# Reading a nanobody interface on ribosomal protein bS18c

Target, small ribosomal subunit protein bS18c: MLAQKQKLAPIGINQKIDYKDIDLLKLFITEQGKILPRRATGVTVQQQRQLAKAIKRARILSLLPFVASNEL

Starting nanobody, numbered sequentially rather than by an antibody scheme: EVQLVESGGGLVQAGGSLRLSCAASGFTVSRNLMGWYRQAPGKQRVVVASIGPSGPTPYPDSVKGRFTISRDNAKNTVYLQMNSLKPEDTAVYYCAKIENRGGLVPHWGQGTQVTVSS

Predicted structure:
Amino acid sequence: MLAQKQKLAPIGINQKIDYKDIDLLKLFITEQGKILPRRATGVTVQQQRQLAKAIKRARILSLLPFVASNEL
Amino acid sequence: EVQLVESGGGLVQAGGSLRLSCAASGFTVSRNLMGWYRQAPGKQRVVVASIGPSGPTPYPDSVKGRFTISRDNAKNTVYLQMNSLKPEDTAVYYCAKIENRGGLVPHWGQGTQVTVSS
């Protein structure tokens, strides 16, 4: 089935996803800064919600870039 | 080419310690997200530690406080210090480079066996 993608994410069971874990967060965004969908990363719905919240907070604190809109 | 070679596994009594090493070539360890995973007989491979360029080293609750990931940038090597080992820690341990290429893409080593006897 699809279990191998869920186990590849370096997020343990019940592990809190902290906005300061920048290297972890970068795994789940594109070069343009868009958040990858769950099927590409294998994370749970709850993990996806935590990732989105942490990424949004990290962007506000200037730890991660906002979504890039250039076509250069 | 990316290569990862694990070493340092072996047989140890419960309560003991081991230090695993992962020698990397073909890329710079300090610029990438690196992880240690383990796979027990009949179970799926799961993460036990990760370390990336920014420094934070998250751990799952099952090993937090007992396992420590670190690296030596001059040797391009990642380590896993395992203390207070339990029989439940018995597994093949794999070093990994995890990339994002539109989805998660792992690069695995061949693994090193750790066996903890009671």

Every structure and every change in binding described here is a prediction, not a measurement.

## CDR1 and its neighbouring loops

Could L33Y, in the binder's CDR1, weaken the interaction with the target?

Result: Unlikely; it is predicted to strengthen it. Leu33 rests against the target's Leu27 alone, whereas Tyr33 also reaches Pro10, Asp23 and Leu24. The broad aromatic ring probably covers this largely hydrophobic patch more fully. This variant becomes the running best, on which the next step builds.

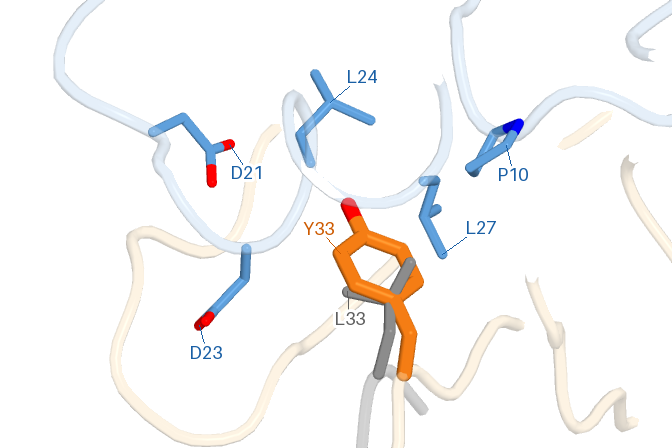
L33Y beside target Pro10, Asp23, Leu24 and Leu27, with the old side chain gray, the new one orange and target residues blue. Dashes in these pictures mark polar contacts in a single prediction; a bond that most other predictions lack is treated as absent in the text.

Does I98T/N100V/L104M, in CDR3, make this binder stickier to the target?

Result: No, it is predicted to be far less sticky. In the running best, binder residues Ile98, Asn100 and Leu104 all lean on target Leu27, and Asn100 hydrogen-bonds to the target backbone. The variant has no reliably modelled placement. Valine's side chain cannot form hydrogen bonds, which may matter, but no single mutation can be blamed. None is kept.

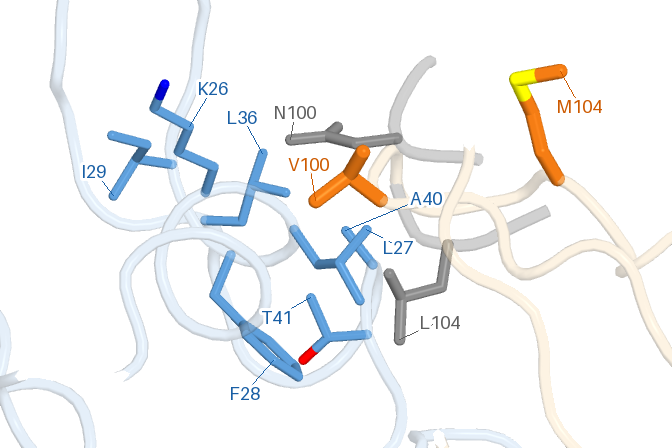
L104M and N100V, overlaid on the earlier pose, near target Lys26, Leu27, Ile29 and Ala40.

Does the S50K variant, altered in CDR2, still hold onto the target as well as before?

Result: No, its predicted hold is far weaker. Ser50 only grazes target Pro10, and with lysine no trustworthy complex emerges. A long, charged side chain may be hard to fit beside this nonpolar patch. Serine stays.

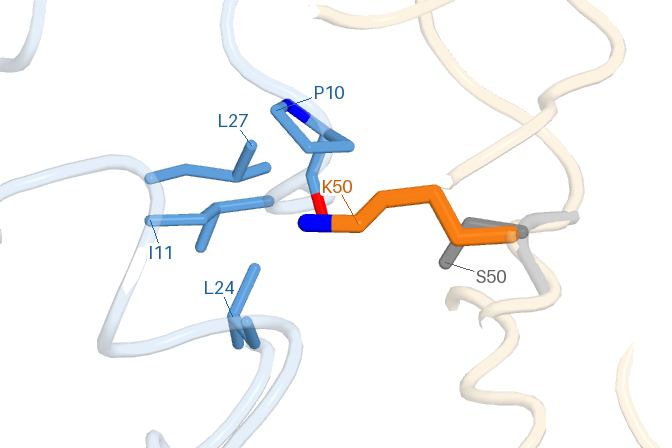
S50K, overlaid on the earlier pose, near target Pro10, Ile11, Leu24 and Leu27.

## Polar contacts and packing around CDR2 and CDR3

Is S54N, in CDR2, bad news for binding?

Result: Yes, predicted binding suffers. Like serine, Asn54 hydrogen-bonds to target Asp23 through its backbone and side chain, and it adds some packing there. However, binder Pro56 loses contact with target Asp21, so accommodating the larger residue may disturb the rest of the loop. Ser54 stays.

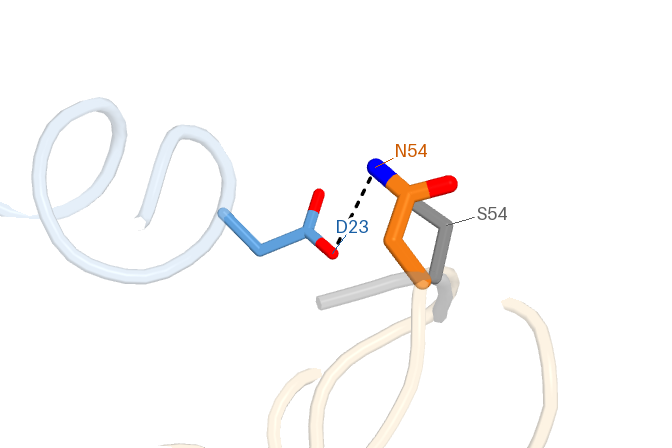
S54N beside target Asp23.

Does S54T/L104Y/P106L, spanning CDR2 and CDR3, improve binding, or is it a liability?

Result: It is a serious liability in the prediction. Beforehand, binder Ser54 bonds to target Asp23, binder Pro106 lies against target Leu8, and binder Leu104 nestles among target Ala9, Leu27, Phe28 and Thr41. The variant cannot be placed with confidence. Tyrosine may be too bulky for the leucine's niche, though this step does not separate the mutations. All are dropped.

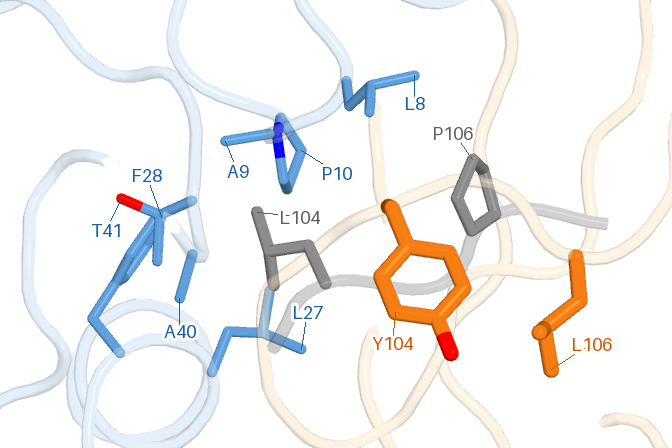
L104Y and P106L with target Leu8, Ala9, Leu27, Phe28 and Thr41.

Could N100E, in CDR3, weaken the interaction with the target?

Result: Yes, it is expected to weaken it greatly. Asn100 hydrogen-bonds to the backbone of target Lys26, Leu27 and Ile29, while the glutamate variant finds no dependable binding arrangement. Asparagine's amide can donate hydrogen bonds to backbone carbonyls and a carboxylate cannot, which plausibly explains the loss. Asn100 remains.

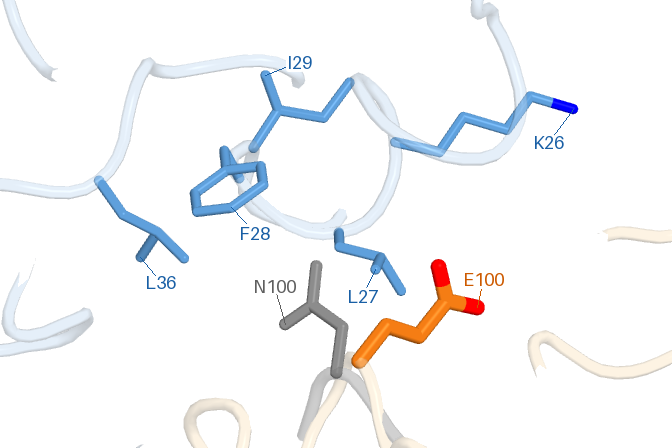
N100E beside target Lys26, Leu27, Phe28 and Ile29.

Does P56I, in CDR2, make this binder stickier?

Result: Yes, it is predicted to be stickier. Proline and isoleucine both sit against target Asp21, so the contacts do not explain the gain. Removing proline's backbone constraint may let the loop settle more comfortably. P56I joins L33Y in the running best.

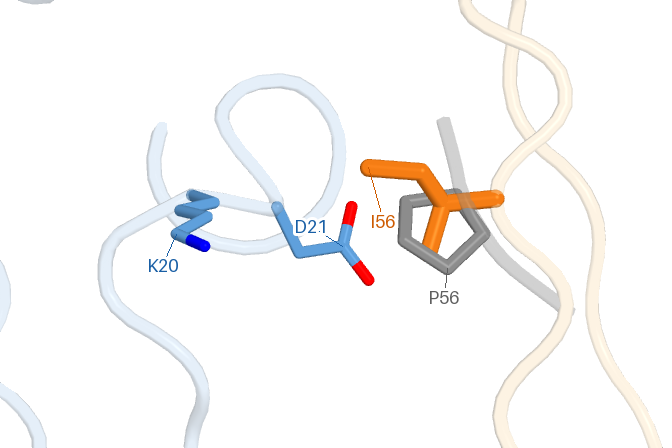
P56I beside target Lys20 and Asp21.

## Around the target's Pro10 and Asp23

Does the Y33F/P58N/P106I variant, with a mutation in each CDR, hold onto the target as well as before?

Result: Yes, and the prediction is that it holds even better. Phe33 keeps the tyrosine's contacts with target Pro10, Asp23, Leu24 and Leu27, suggesting that the hydroxyl is dispensable. Where binder Pro58 only brushes target Gln15 and Asp21, Asn58 presses against the first and hydrogen-bonds to the second. Binder Pro106 has no steady contact in the design entering this step, whereas Ile106 meets target Leu8. Any of these changes could contribute, and all are carried forward.

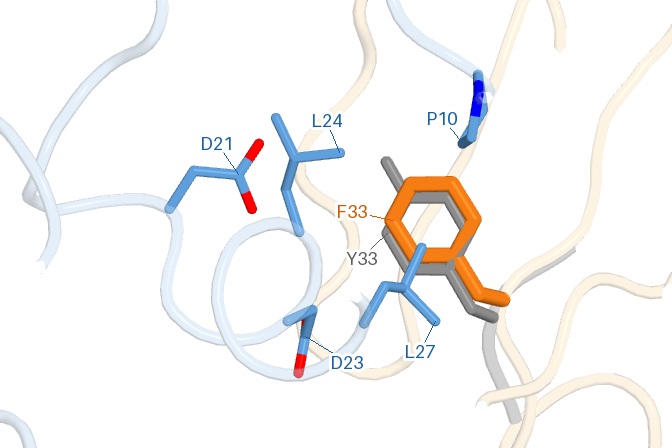
Y33F among target Pro10, Asp23, Leu24 and Leu27.

Is G52H, in CDR2, bad news for binding?

Result: Yes, computed binding suffers badly. Gly52 scarcely reaches target Asp23, and His52 lies firmly against it, so added contact is no guarantee of improvement. The loop may need glycine's small size or backbone freedom, although the contacts do not show this. Gly52 is retained.

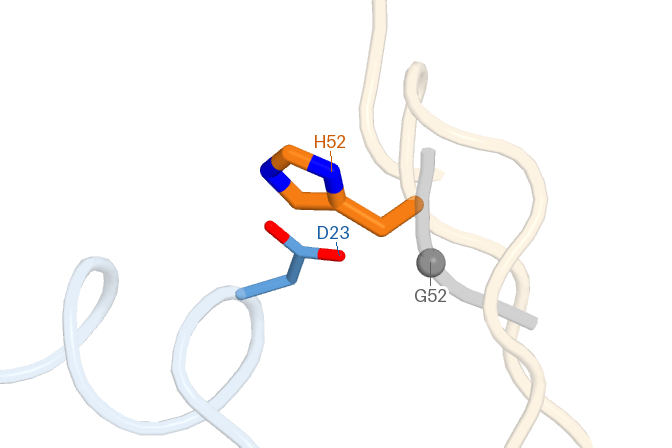
G52H beside target Asp23.

Does F33V, in CDR1, improve binding, or is it a liability?

Result: It is a predicted liability. Val33 still touches target Asp23 and Leu27 but gives up the ring's contacts with Pro10 and Leu24. As with the starting leucine, an aliphatic side chain seems to cover this patch less well than an aromatic one. Phe33 stays.

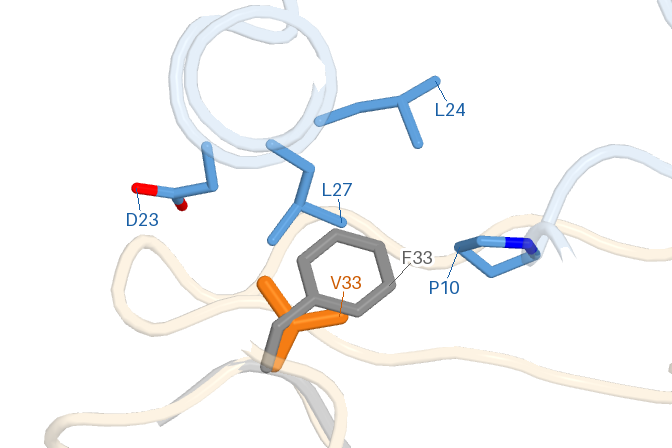
F33V among target Pro10, Asp23, Leu24 and Leu27.

## The CDR3 edge and the centre of the interface

Could G102N, in CDR3, weaken the interaction?

Result: Unlikely; predicted binding stays similar. Gly102 skims target Leu36 and Ala40, and asparagine adds only a glancing contact with Thr30. The position appears too peripheral for the amide to find a useful partner. The running best is unchanged.

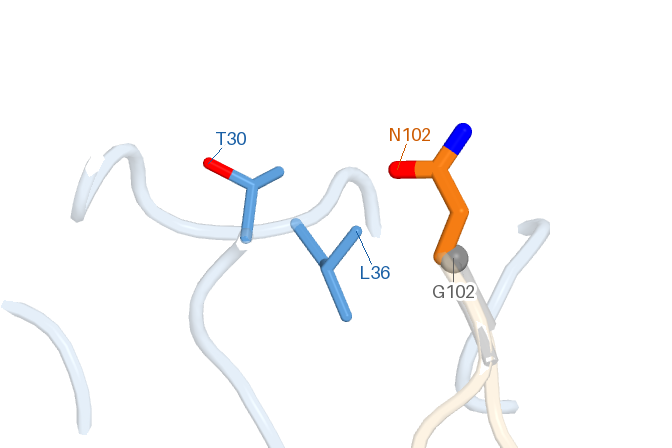
G102N near target Thr30 and Leu36.

Does G102A make the binder stickier?

Result: No, it is modelled as about equally sticky. Alanine makes the same faint contacts with target Leu36 and Ala40 as glycine does. Its methyl group seems neither to clash nor to fill a pocket, and it is not adopted.

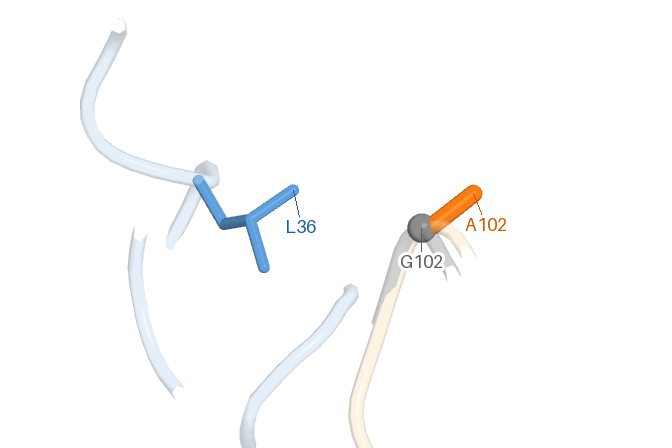
G102A near target Leu36.

Does the S50R/P53L/G102D variant, altered in CDR2 and CDR3, still hold on as well?

Result: No, it is expected to hold on far less well. Locally, Arg50 looks attractive: it replaces serine's light touch on target Pro10 with a hydrogen bond to that residue's backbone, packing against Pro10 and Leu24, and a salt bridge to Asp21. Binder Leu53 keeps proline's contact with target Asp23 and adds a backbone hydrogen bond, while binder Asp102 has no steady partner.

Elsewhere, though, binder Ile56 loses target Asp21, and binder Asn58 loses target Gln15 and Asp21. Arginine may be displacing them, but the mutations are not tested separately. None is carried forward.

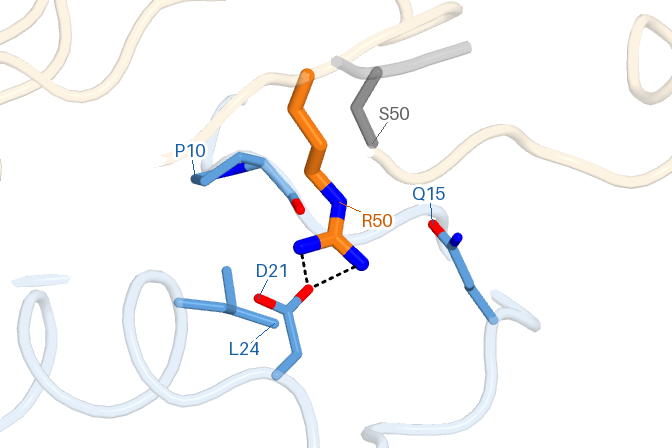
S50R with target Pro10, Gln15, Asp21 and Leu24.

Is N100F, in CDR3, bad news for binding?

Result: Yes, predicted binding falls sharply. Phe100 lies against target Thr30 and Leu36, abandoning asparagine's packing on Leu27 and its hydrogen bonds to the backbone of Lys26, Leu27 and Ile29. Like the valine and glutamate tried here, phenylalanine has no side-chain donor, which points to those bonds as the important feature. Asn100 stays.

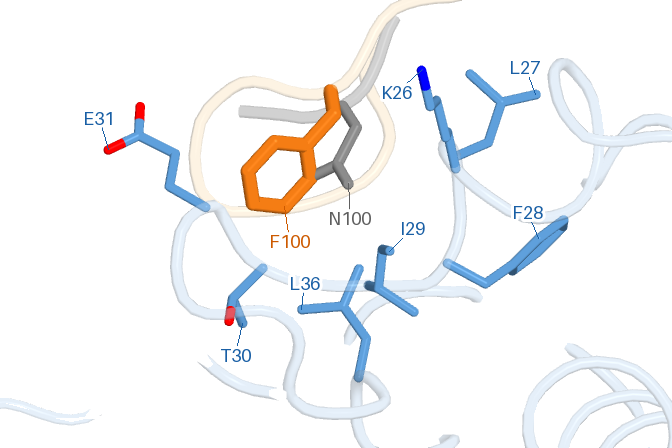
N100F with target Lys26, Leu27, Ile29, Thr30 and Leu36.

Does F33L/S50D/I98V, touching every CDR, improve binding, or is it a liability?

Result: It is computed to be a major liability. The binder shifts on the target. Leu33 keeps target Pro10, Leu24 and Leu27 but loses Asp23, while binder Val98 retains isoleucine's contacts with target Pro10 and Leu27. Binder Asp50 sits more closely against target Pro10 than serine does. Smaller hydrophobic side chains and a charge against a nonpolar surface could each be costly. The set is discarded.

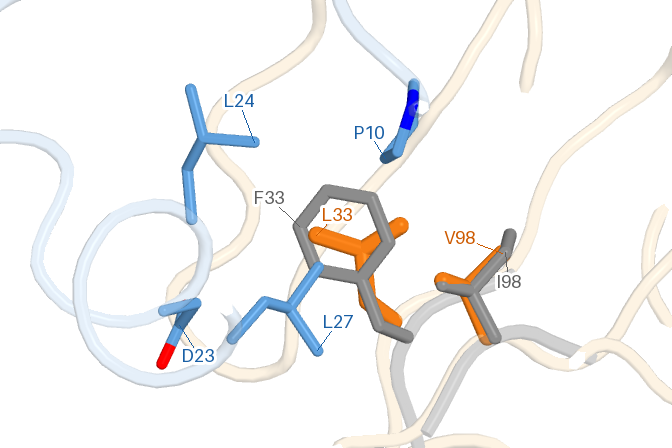
F33L and I98V with target Pro10, Asp23, Leu24 and Leu27.

Could F33Y/N58D/L104G, again spanning every CDR, weaken the interaction?

Result: Yes, the prediction is a much weaker interaction, with no convincing bound structure. Tyr33 serves well in earlier steps, so suspicion falls more on its companions. Binder Asp58 would put a negative charge where asparagine bonds to the target's acidic Asp21. Binder Gly104 removes the side chain that fits among target Ala9, Leu27, Phe28 and Thr41. Neither explanation is isolated, and the running best stands.

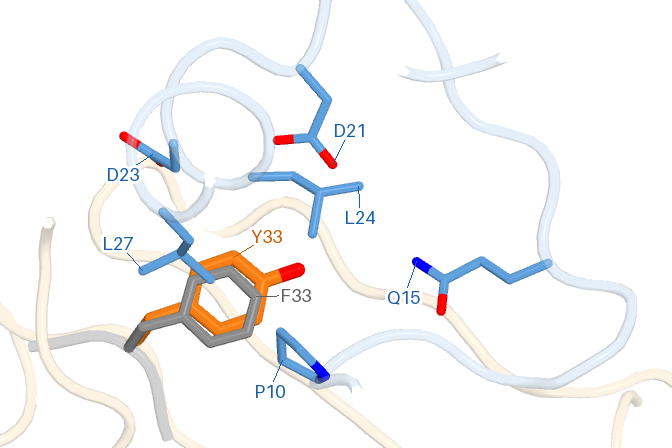
F33Y with target Pro10, Asp23, Leu24 and Leu27.

## The flanks near the target's Thr30 and Asp21

Does G102W, in CDR3, make this binder stickier?

Result: No, it is predicted to be about equally sticky. Tryptophan trades glycine's faint contacts with target Leu36 and Ala40 for packing against Thr30, while the binder's framework Val47 loses target Ile11. These effects may cancel, or the position may simply matter little, as alanine and asparagine suggest. Gly102 remains.

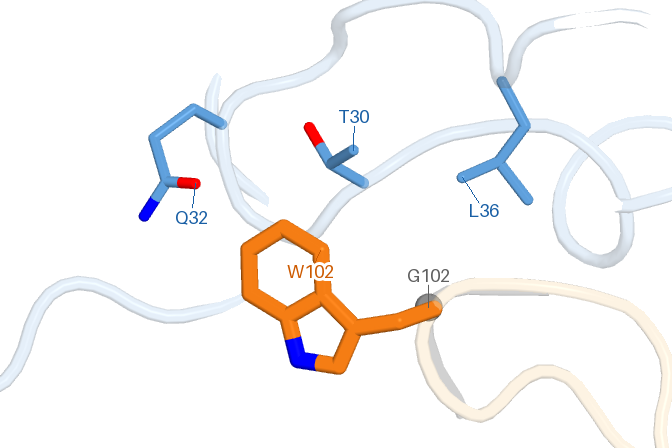
G102W near target Thr30, Gln32 and Leu36.

Does the I56H variant, altered in CDR2, still hold onto the target as well as before?

Result: Yes, about as well, by prediction. Histidine rests against target Asp21 just as isoleucine does. That such different side chains fare alike suggests the earlier gain comes from replacing proline. Ile56 is kept.

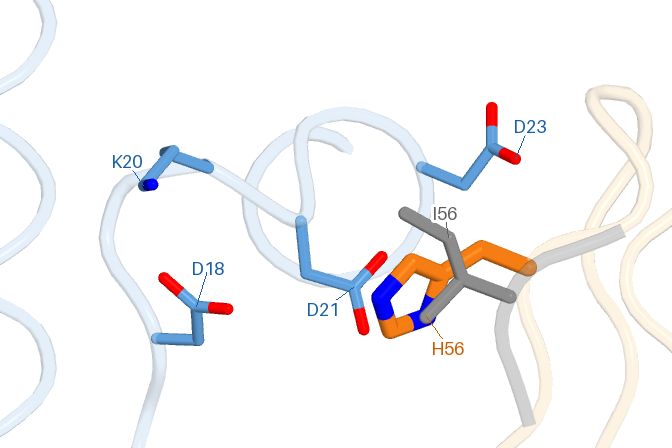
I56H near target Asp18, Lys20, Asp21 and Asp23.

## The whole interface

The best design overall comes from the Y33F/P58N/P106I step and differs from the start by L33F/P56I/P58N/P106I. It is predicted to bind far better than the start, with a confidently modelled interface.

Its sequence: EVQLVESGGGLVQAGGSLRLSCAASGFTVSRNFMGWYRQAPGKQRVVVASIGPSGITNYPDSVKGRFTISRDNAKNTVYLQMNSLKPEDTAVYYCAKIENRGGLVIHWGQGTQVTVSS

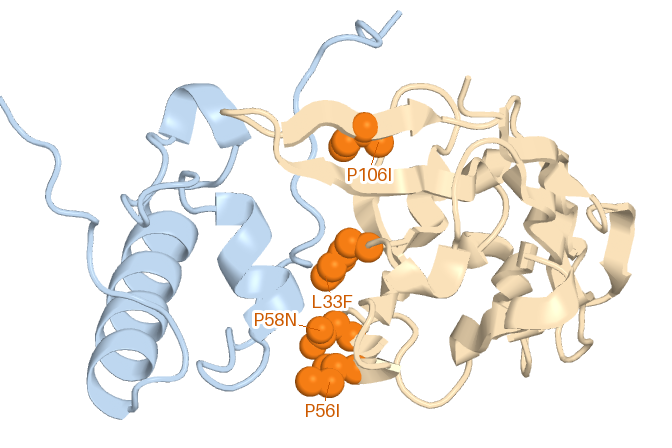
The final complex, with the target pale blue, the binder pale orange and side chains that differ from the start as orange spheres.

What does this target want from a binder? The predictions favor hydrophobic cover for its Pro10, Leu24 and Leu27, supplied by an aromatic ring at binder position 33 with Ile98 alongside. In CDR3 they favor Asn100, whose amide can bond to the target backbone. Binder Leu104 fills a neighbouring niche and pairs its backbone with target Ala40; every variant replacing it fares far worse, though always with other mutations present. Binder Ile106 joins framework Tyr37, Arg45 and Trp108 around target Leu8.

Facing the target's acidic Asp21 and Asp23, the predictions favor a CDR2 with small Gly52 and Ser54, and isoleucine or histidine rather than proline at 56. The neutral donor Asn58 suits this surface too, although its contribution is never isolated.

They argue against charged side chains at binder position 50, bulk at 52, a small residue at 33 and loss of the amide at 100. Position 102 tolerates varied side chains but offers no predicted gain. Above all, they favor preserving the existing network, since a variant can add local contacts and still be predicted to bind far worse.